# Fitting a helical minibinder to an intein splicing region

An exposed hydrophobic patch surrounded by positive charges poses two problems for a binder: it must cover the nonpolar side chains while accommodating charged groups that are costly to remove from water. This site on the intein N-terminal splicing region from Flavobacteriaceae was such a surface, with leucine and aromatic rings set among lysines and arginines.

Target sequence: MKVLFFIIVLLTVQSCTTKKYIQKRQLPEGIKSATEEIYVVENNQKKLLHKKQMVFTRNGRIKYSKTVDSLGNLLQKTKKKLWFEVELYPDKEPYYCKTRWKPNHRERISCYTKKQYKENEAIYHYNKDGTIDKIVDNFTSFNTRYFFYTNKELSKIVTKDKKDTSIDEVLISCETKDEKGACLKEIRISNKTNNKEEILFSPNYD

Starting minibinder, 75 residues in three helices: EEFEIKFEKAFRENFKNVDTKNKDALKKFVYKYYKIRKAYDGEDDYEEDDRDDILDYLEDEDVEFTKEDFDEMVR

Predicted complex (target, then binder):
Amino acid sequence: MKVLFFIIVLLTVQSCTTKKYIQKRQLPEGIKSATEEIYVVENNQKKLLHKKQMVFTRNGRIKYSKTVDSLGNLLQKTKKKLWFEVELYPDKEPYYCKTRWKPNHRERISCYTKKQYKENEAIYHYNKDGTIDKIVDNFTSFNTRYFFYTNKELSKIVTKDKKDTSIDEVLISCETKDEKGACLKEIRISNKTNNKEEILFSPNYD
Amino acid sequence: EEFEIKFEKAFRENFKNVDTKNKDALKKFVYKYYKIRKAYDGEDDYEEDDRDDILDYLEDEDVEFTKEDFDEMVR
């Protein structure tokens, strides 16, 4: 239950190594940094799962990020280098991630150890407007996440396994936007488990 | 990928010697490394990604280099 929501959010975070992160998240141009807090909502009480701080480049990529749990313990850091991204985790070696473009609006994102052992890979498919159409995990789970939009806003993510069976469906809505159109409070509800997450987003344009 | 790590380091270390206010010198330096990158990994690479990586790096170094400068460099 909570693992599925947590995993889904973490995989979305892992997409930050590609260009056009701002466009993929439908964030306003000119955003300089942001903090994202994800809460699990149970019995009308919310409990912080993790907090992510992000700094963006001019081209809409994550320059660096830091994710901590509810107690402030480090979960992940990322840093964009020329031509690759470094992912840092407590108590294990760094991963080096690179993106290779594929025809038909696709990107392959692969992460390796320093000794070149592949640790993760996914293929991102994009719509013509640069938003995500689907993410194919072709290495670990072999699940595919399909992204659906209502009135040009992300409204649903359906996860299917390799047998094309729907294993999760998450309904997404934005409750509050700022003047620039960034969603400040997003609600996610699993249609299969009724798990509810609340995502608070604090953008900085200065 | 060990190549990408060594290549980034070589770019960064040699970039320190570039007169970045001399646009021709800057373009020559950037073009040299861009060509090496494309030759190494060119089969599935997308020029726009490599361009944006370079533009982001130069922005972080507070060096003026526009998309138009890049386009002129590769023309």

All structures and effects on binding were computed, and none was measured. Each mutant was made from the baseline, the best binder up to that point, and compared with it.

## The aromatic patch and its basic border

The first mutant changed binder isoleucine 5 to lysine and aspartate 56 to leucine. Ile5, in helix 1, had rested against target Phe84 and Tyr96. Asp56, in helix 3, had formed hydrogen bonds with target Thr57 and Asn59 and a salt bridge with Arg61. The pair was predicted to be strongly deleterious, and no reliable complex emerged. Adding charge to an aromatic contact and removing it from a polar network were both plausible causes.

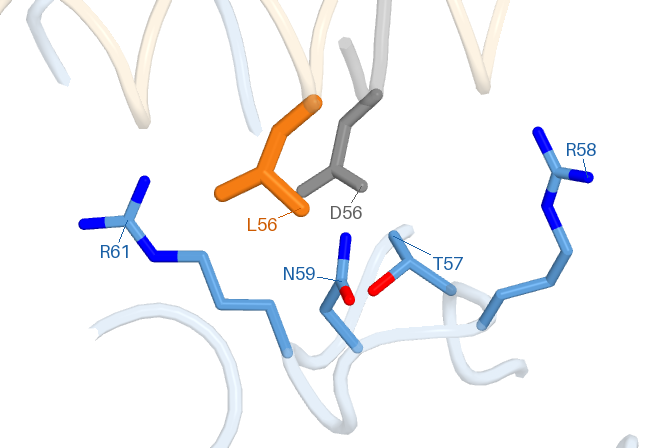
Aspartate 56 to leucine, with the old side chain gray, the new one orange, and target Thr57, Arg58, Asn59 and Arg61 blue. Only one of the repeated predictions is pictured each time, with dashes for its possible hydrogen bonds; the text follows the consensus of the predictions, so the two can differ.

In binder helix 2, arginine 37 to leucine replaced a side chain that lay against target Trp83. The calculation disfavored this mutant and could not place it with confidence. A long cationic side chain can interact well with an indole ring, so leucine may have lacked the reach, the charge or both.

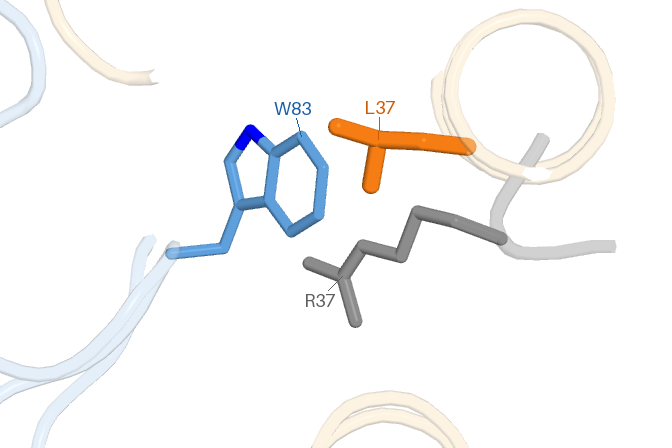
Arginine 37 to leucine, beside target Trp83.

Helix 3 next received aspartate 52 to threonine and aspartate 53 to leucine. Binder Asp52 had touched target Asn59, while Asp53 had paired with target Arg61 and Lys80, contacted Trp83 and hydrogen-bonded to its backbone. This mutant was expected to be a much weaker binder, and its position on the target was uncertain. Leucine could make none of the polar bonds of Asp53, a likely explanation, although the two mutations were not separated.

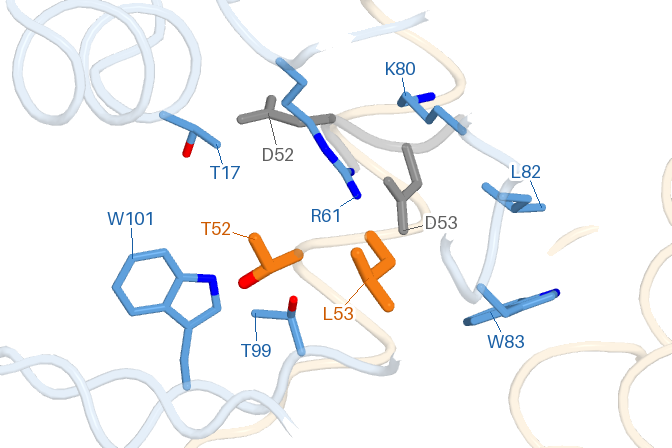
Aspartate 52 to threonine and aspartate 53 to leucine, with target residues including Arg61, Lys80 and Trp83.

Phenylalanine 7 to leucine altered a helix 1 residue that leaned on target Trp83. The mutation was predicted to be beneficial and entered the baseline. Leu7 kept that contact, binder Glu8 gained one with target Lys81, and binder Arg12 approached the like charge of that lysine. Binder Asp53 no longer packed against target Trp83. The smaller side chain perhaps let the helix settle more comfortably.

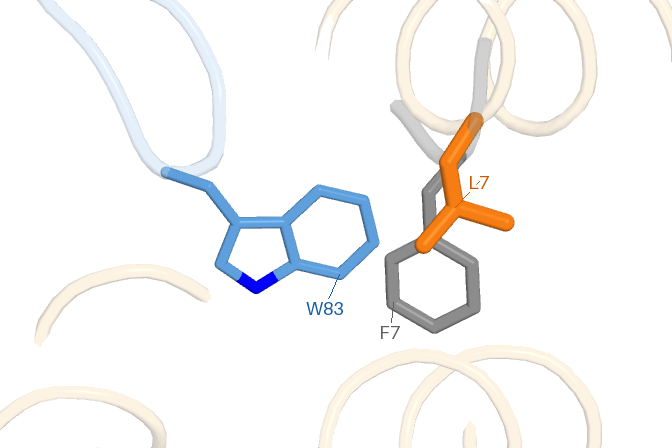
Phenylalanine 7 to leucine, beside target Trp83.

## The rim of the interface

Glutamate 48 to arginine reversed a charge in helix 3, where the binder had only grazed target Thr18 and Lys20. It was computed to be unfavorable and was dropped. Arg48 scarcely reached target Trp101, though binder Asp49 and Asp53 gained contacts with target Thr99 and Trp83, respectively. Extra positive charge was probably unwelcome near so basic a surface.

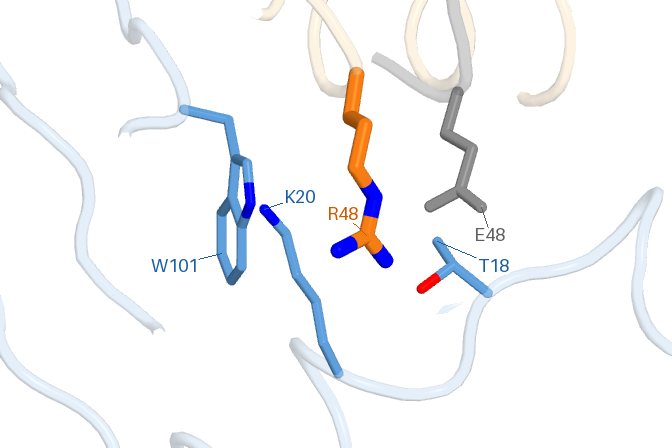
Glutamate 48 to arginine, with target Thr18, Lys20 and Trp101.

At the binder's amino terminus, glutamate 1 to methionine replaced a residue that had touched target Gln116. The calculation favored this mutant, which became the baseline. Met1 nestled against target Phe84, Tyr96, Cys97, Lys98 and Tyr112, and the backbones of binder Met1 and Glu2 hydrogen-bonded to target Gln116. The flexible, nonpolar methionine apparently covered an aromatic surface that glutamate had left unused.

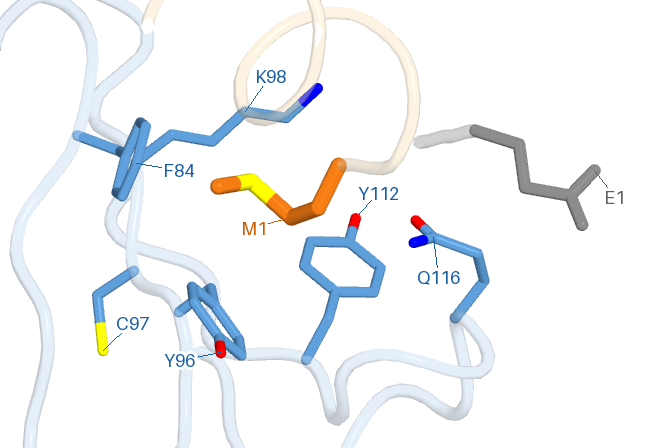
Glutamate 1 to methionine, with the old binder laid onto the new pose, among target Phe84, Tyr96, Cys97, Lys98, Tyr112 and Gln116.

## Around target Leu82

Glutamate 8 to valine was combined with tyrosine 57 to phenylalanine. Binder Glu8, in helix 1, had lain across target Leu82 and Phe84, and binder Tyr57 had met the same leucine from helix 3. The combination was predicted to be severely damaging. Val8 retained both partners, but Phe57 hardly reached the leucine, the binder shifted, and its Glu2 lost target Gln116. The lost polar groups may have helped set the binder's orientation, though neither mutation could be blamed alone.

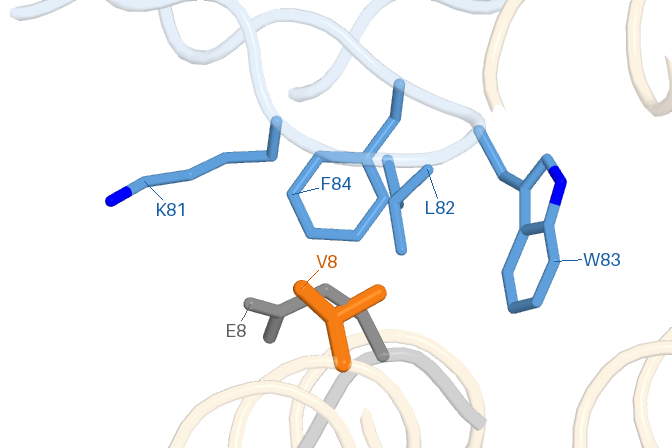
Glutamate 8 to valine, with target Lys81, Leu82, Trp83 and Phe84.

Glutamate 8 to methionine changed the same contact with target Leu82 and Phe84, this time by itself. The result was expected to be a weaker binder. Met8 kept both neighbors and added target Trp83, while binder Asp49 drew near the like charge of target Glu107. More nonpolar contact was therefore not enough; glutamate may have offered both packing methylenes and a charge suited to the basic surroundings.

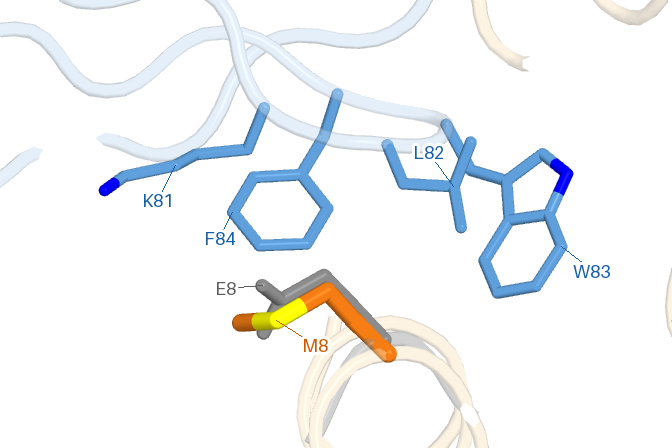
Glutamate 8 to methionine, with target Lys81, Leu82, Trp83 and Phe84.

## Near the binder's termini

Another mutant paired methionine 1 to glutamate with tyrosine 46 to aspartate. Binder Met1 had covered the surface around target Phe84 and Tyr96, and Tyr46, in a binder loop, had touched target Thr17 and Trp101. The pair was computed to be unfavorable. Glu1 formed a salt bridge with target Lys98 and still met Tyr112 but gave up the other packing, while Asp46 only brushed target Trp101. This agreed with the earlier preference for methionine, leaving the contribution of Asp46 unresolved.

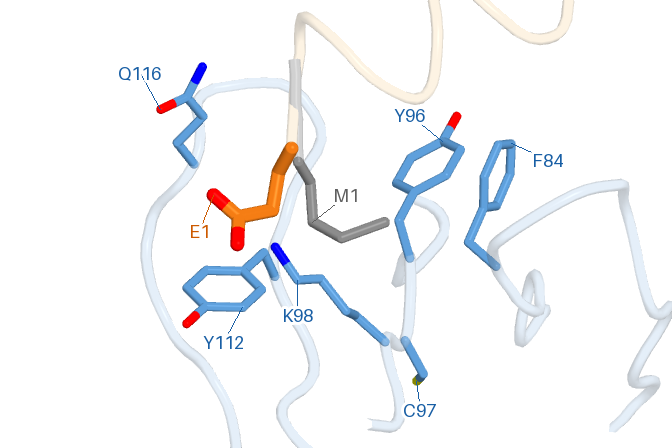
Methionine 1 to glutamate, with target residues including Phe84, Tyr96, Lys98 and Tyr112.

Arginine 75 to isoleucine changed the binder's last residue, which had no persistent partner on the target. It was predicted to be deleterious. Ile75 found no partner either, and although binder Arg37 moved close to the like charge of target Arg100, the contacts gave no clear explanation.

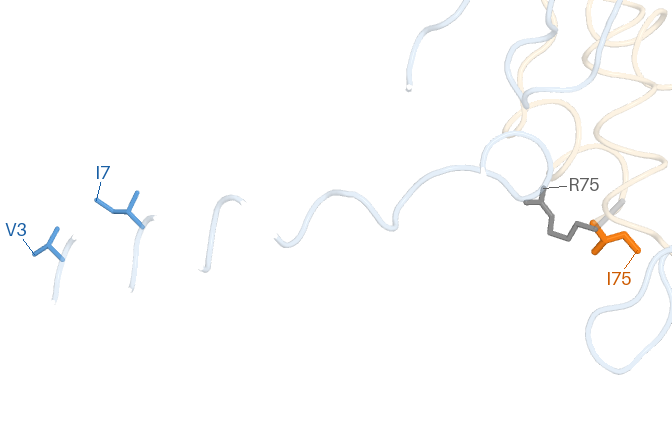
Arginine 75 to isoleucine, with target Val3 and Ile7.

Isoleucine 5 to glutamate placed an acid where helix 1 had packed against target Phe84 and Tyr96. The calculation strongly disfavored it. Glu5 still touched both rings, even adding a hydrogen bond to target Tyr96 and a salt bridge to Lys114, but binder Met1 and Glu2 lost their hydrogen bonds to target Gln116. The new polar bonds probably could not repay the cost of partly burying a charge and displacing the terminus.

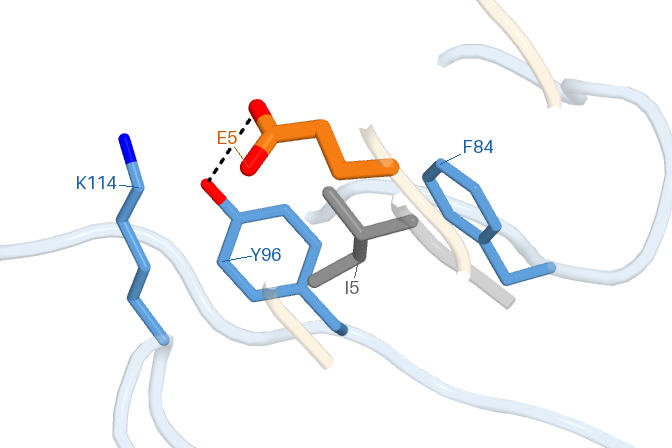
Isoleucine 5 to glutamate, with target Phe84, Tyr96 and Lys114.

## Salt bridges and the target's Trp83 loop

Aspartate 41 to glutamate was made together with aspartate 56 to lysine. Binder Asp41, in helix 2, had paired with target Arg100, and binder Asp56 had engaged target Thr57, Asn59 and Arg61. This mutant was predicted to be damaging. Glu41 preserved its salt bridge, whereas Lys56 merely lay against target Arg61, and the binder shifted. Charge reversal beside that arginine seemed the likelier cause, but it was not tested alone.

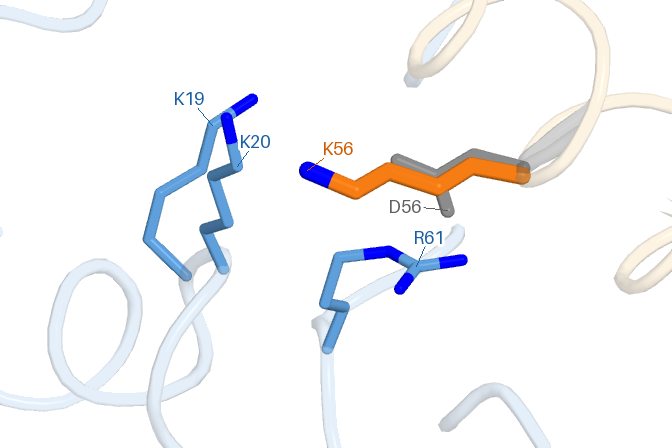
Aspartate 56 to lysine, with the old binder laid onto the new pose, near target Lys19, Lys20 and Arg61.

In helix 1, phenylalanine 11 to arginine replaced a ring that had rested on target Leu82. The mutation was computed to be highly unfavorable. Arg11 made only a glancing contact there, binder Leu7 lost target Trp83, and binder Glu8 lost target Leu82. The ring thus appeared to support its neighbors' packing in a way that a charged guanidinium could not.

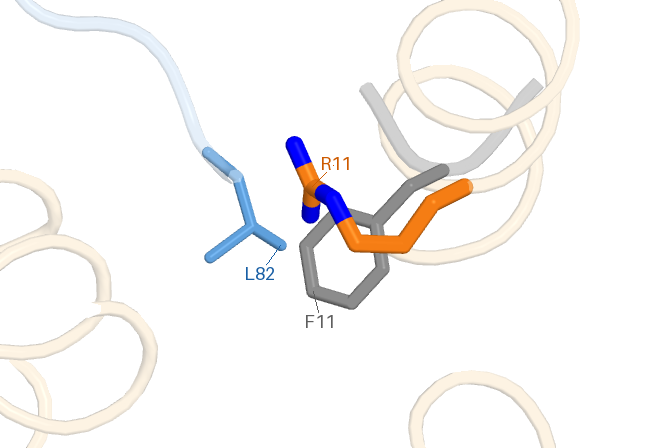
Phenylalanine 11 to arginine, beside target Leu82.

Arginine 37 to lysine accompanied aspartate 45 to phenylalanine. Binder Arg37 had lain against target Trp83, whereas Asp45, in a binder loop, had made no lasting contact. Together they were predicted to be advantageous, and both joined the baseline. Lys37 stayed on the tryptophan, consistent with a preference for a long cationic side chain, and Phe45 had no regular partner. These contacts did not reveal which mutation helped, or why.

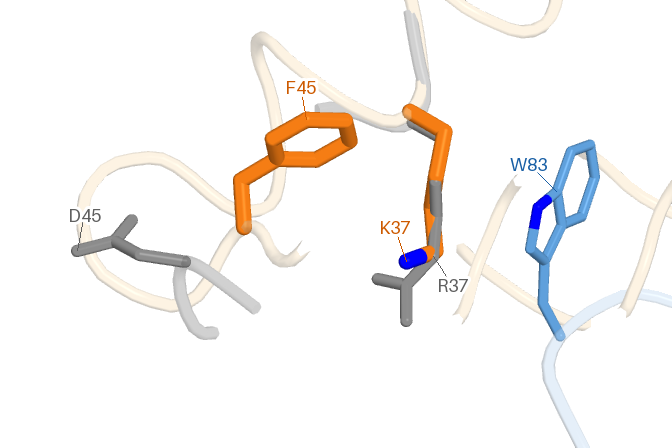
Arginine 37 to lysine and aspartate 45 to phenylalanine, with target Trp83.

Glutamate 4 to aspartate shortened a helix 1 side chain that formed a salt bridge with target Lys98. The change was predicted to be neutral, and the baseline kept Glu4. Asp4 maintained the bridge, and binder Asp50 gained a hydrogen bond to target Trp83. Either acid seemed long enough to reach the lysine.

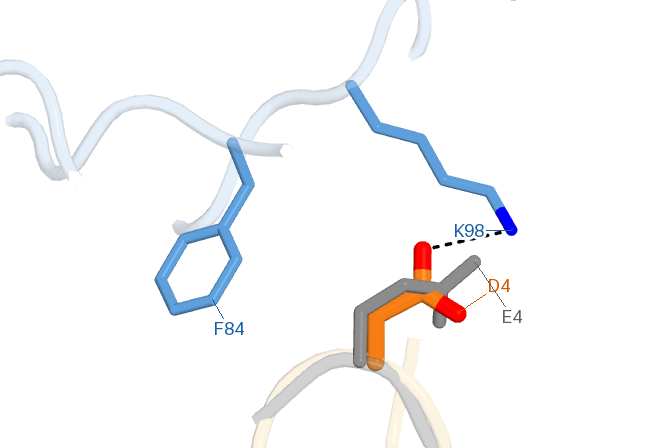
Glutamate 4 to aspartate, with target Phe84 and Lys98.

## The whole interface

The best design carried glutamate 1 to methionine, phenylalanine 7 to leucine, arginine 37 to lysine and aspartate 45 to phenylalanine. Its complex was modelled with confidence, and it was expected to be a much stronger binder than the starting protein.

Final sequence: MEFEIKLEKAFRENFKNVDTKNKDALKKFVYKYYKIKKAYDGEDFYEEDDRDDILDYLEDEDVEFTKEDFDEMVR

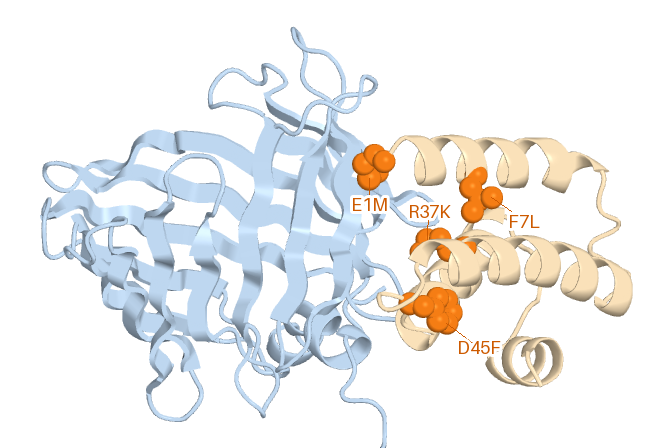
The final complex, with the target pale blue, the binder pale orange, and side chains that differ from the start as orange spheres.

For this target, the predictions favored nonpolar packing bordered by acids. Binder Met1 and Ile5 covered target Phe84 and Tyr96, while binder Leu7, Phe11, Tyr33 and Tyr57 gathered around target Leu82 and Trp83. Alongside them, the preferred binder kept glutamate at position 8 and a long cationic side chain at 37. Binder Asp53, Asp56, Glu59 and Asp60 complemented the basic group of target Arg58, Arg61, Lys63 and Lys80, and either acid at binder position 4 served target Lys98.

The calculations argued against charge at binder positions 1, 5 and 11, nonpolar replacements at 8 and 37, and arginine at 48. With less certainty, because those mutations came in pairs, they also argued against removing the acids at 53 and 56.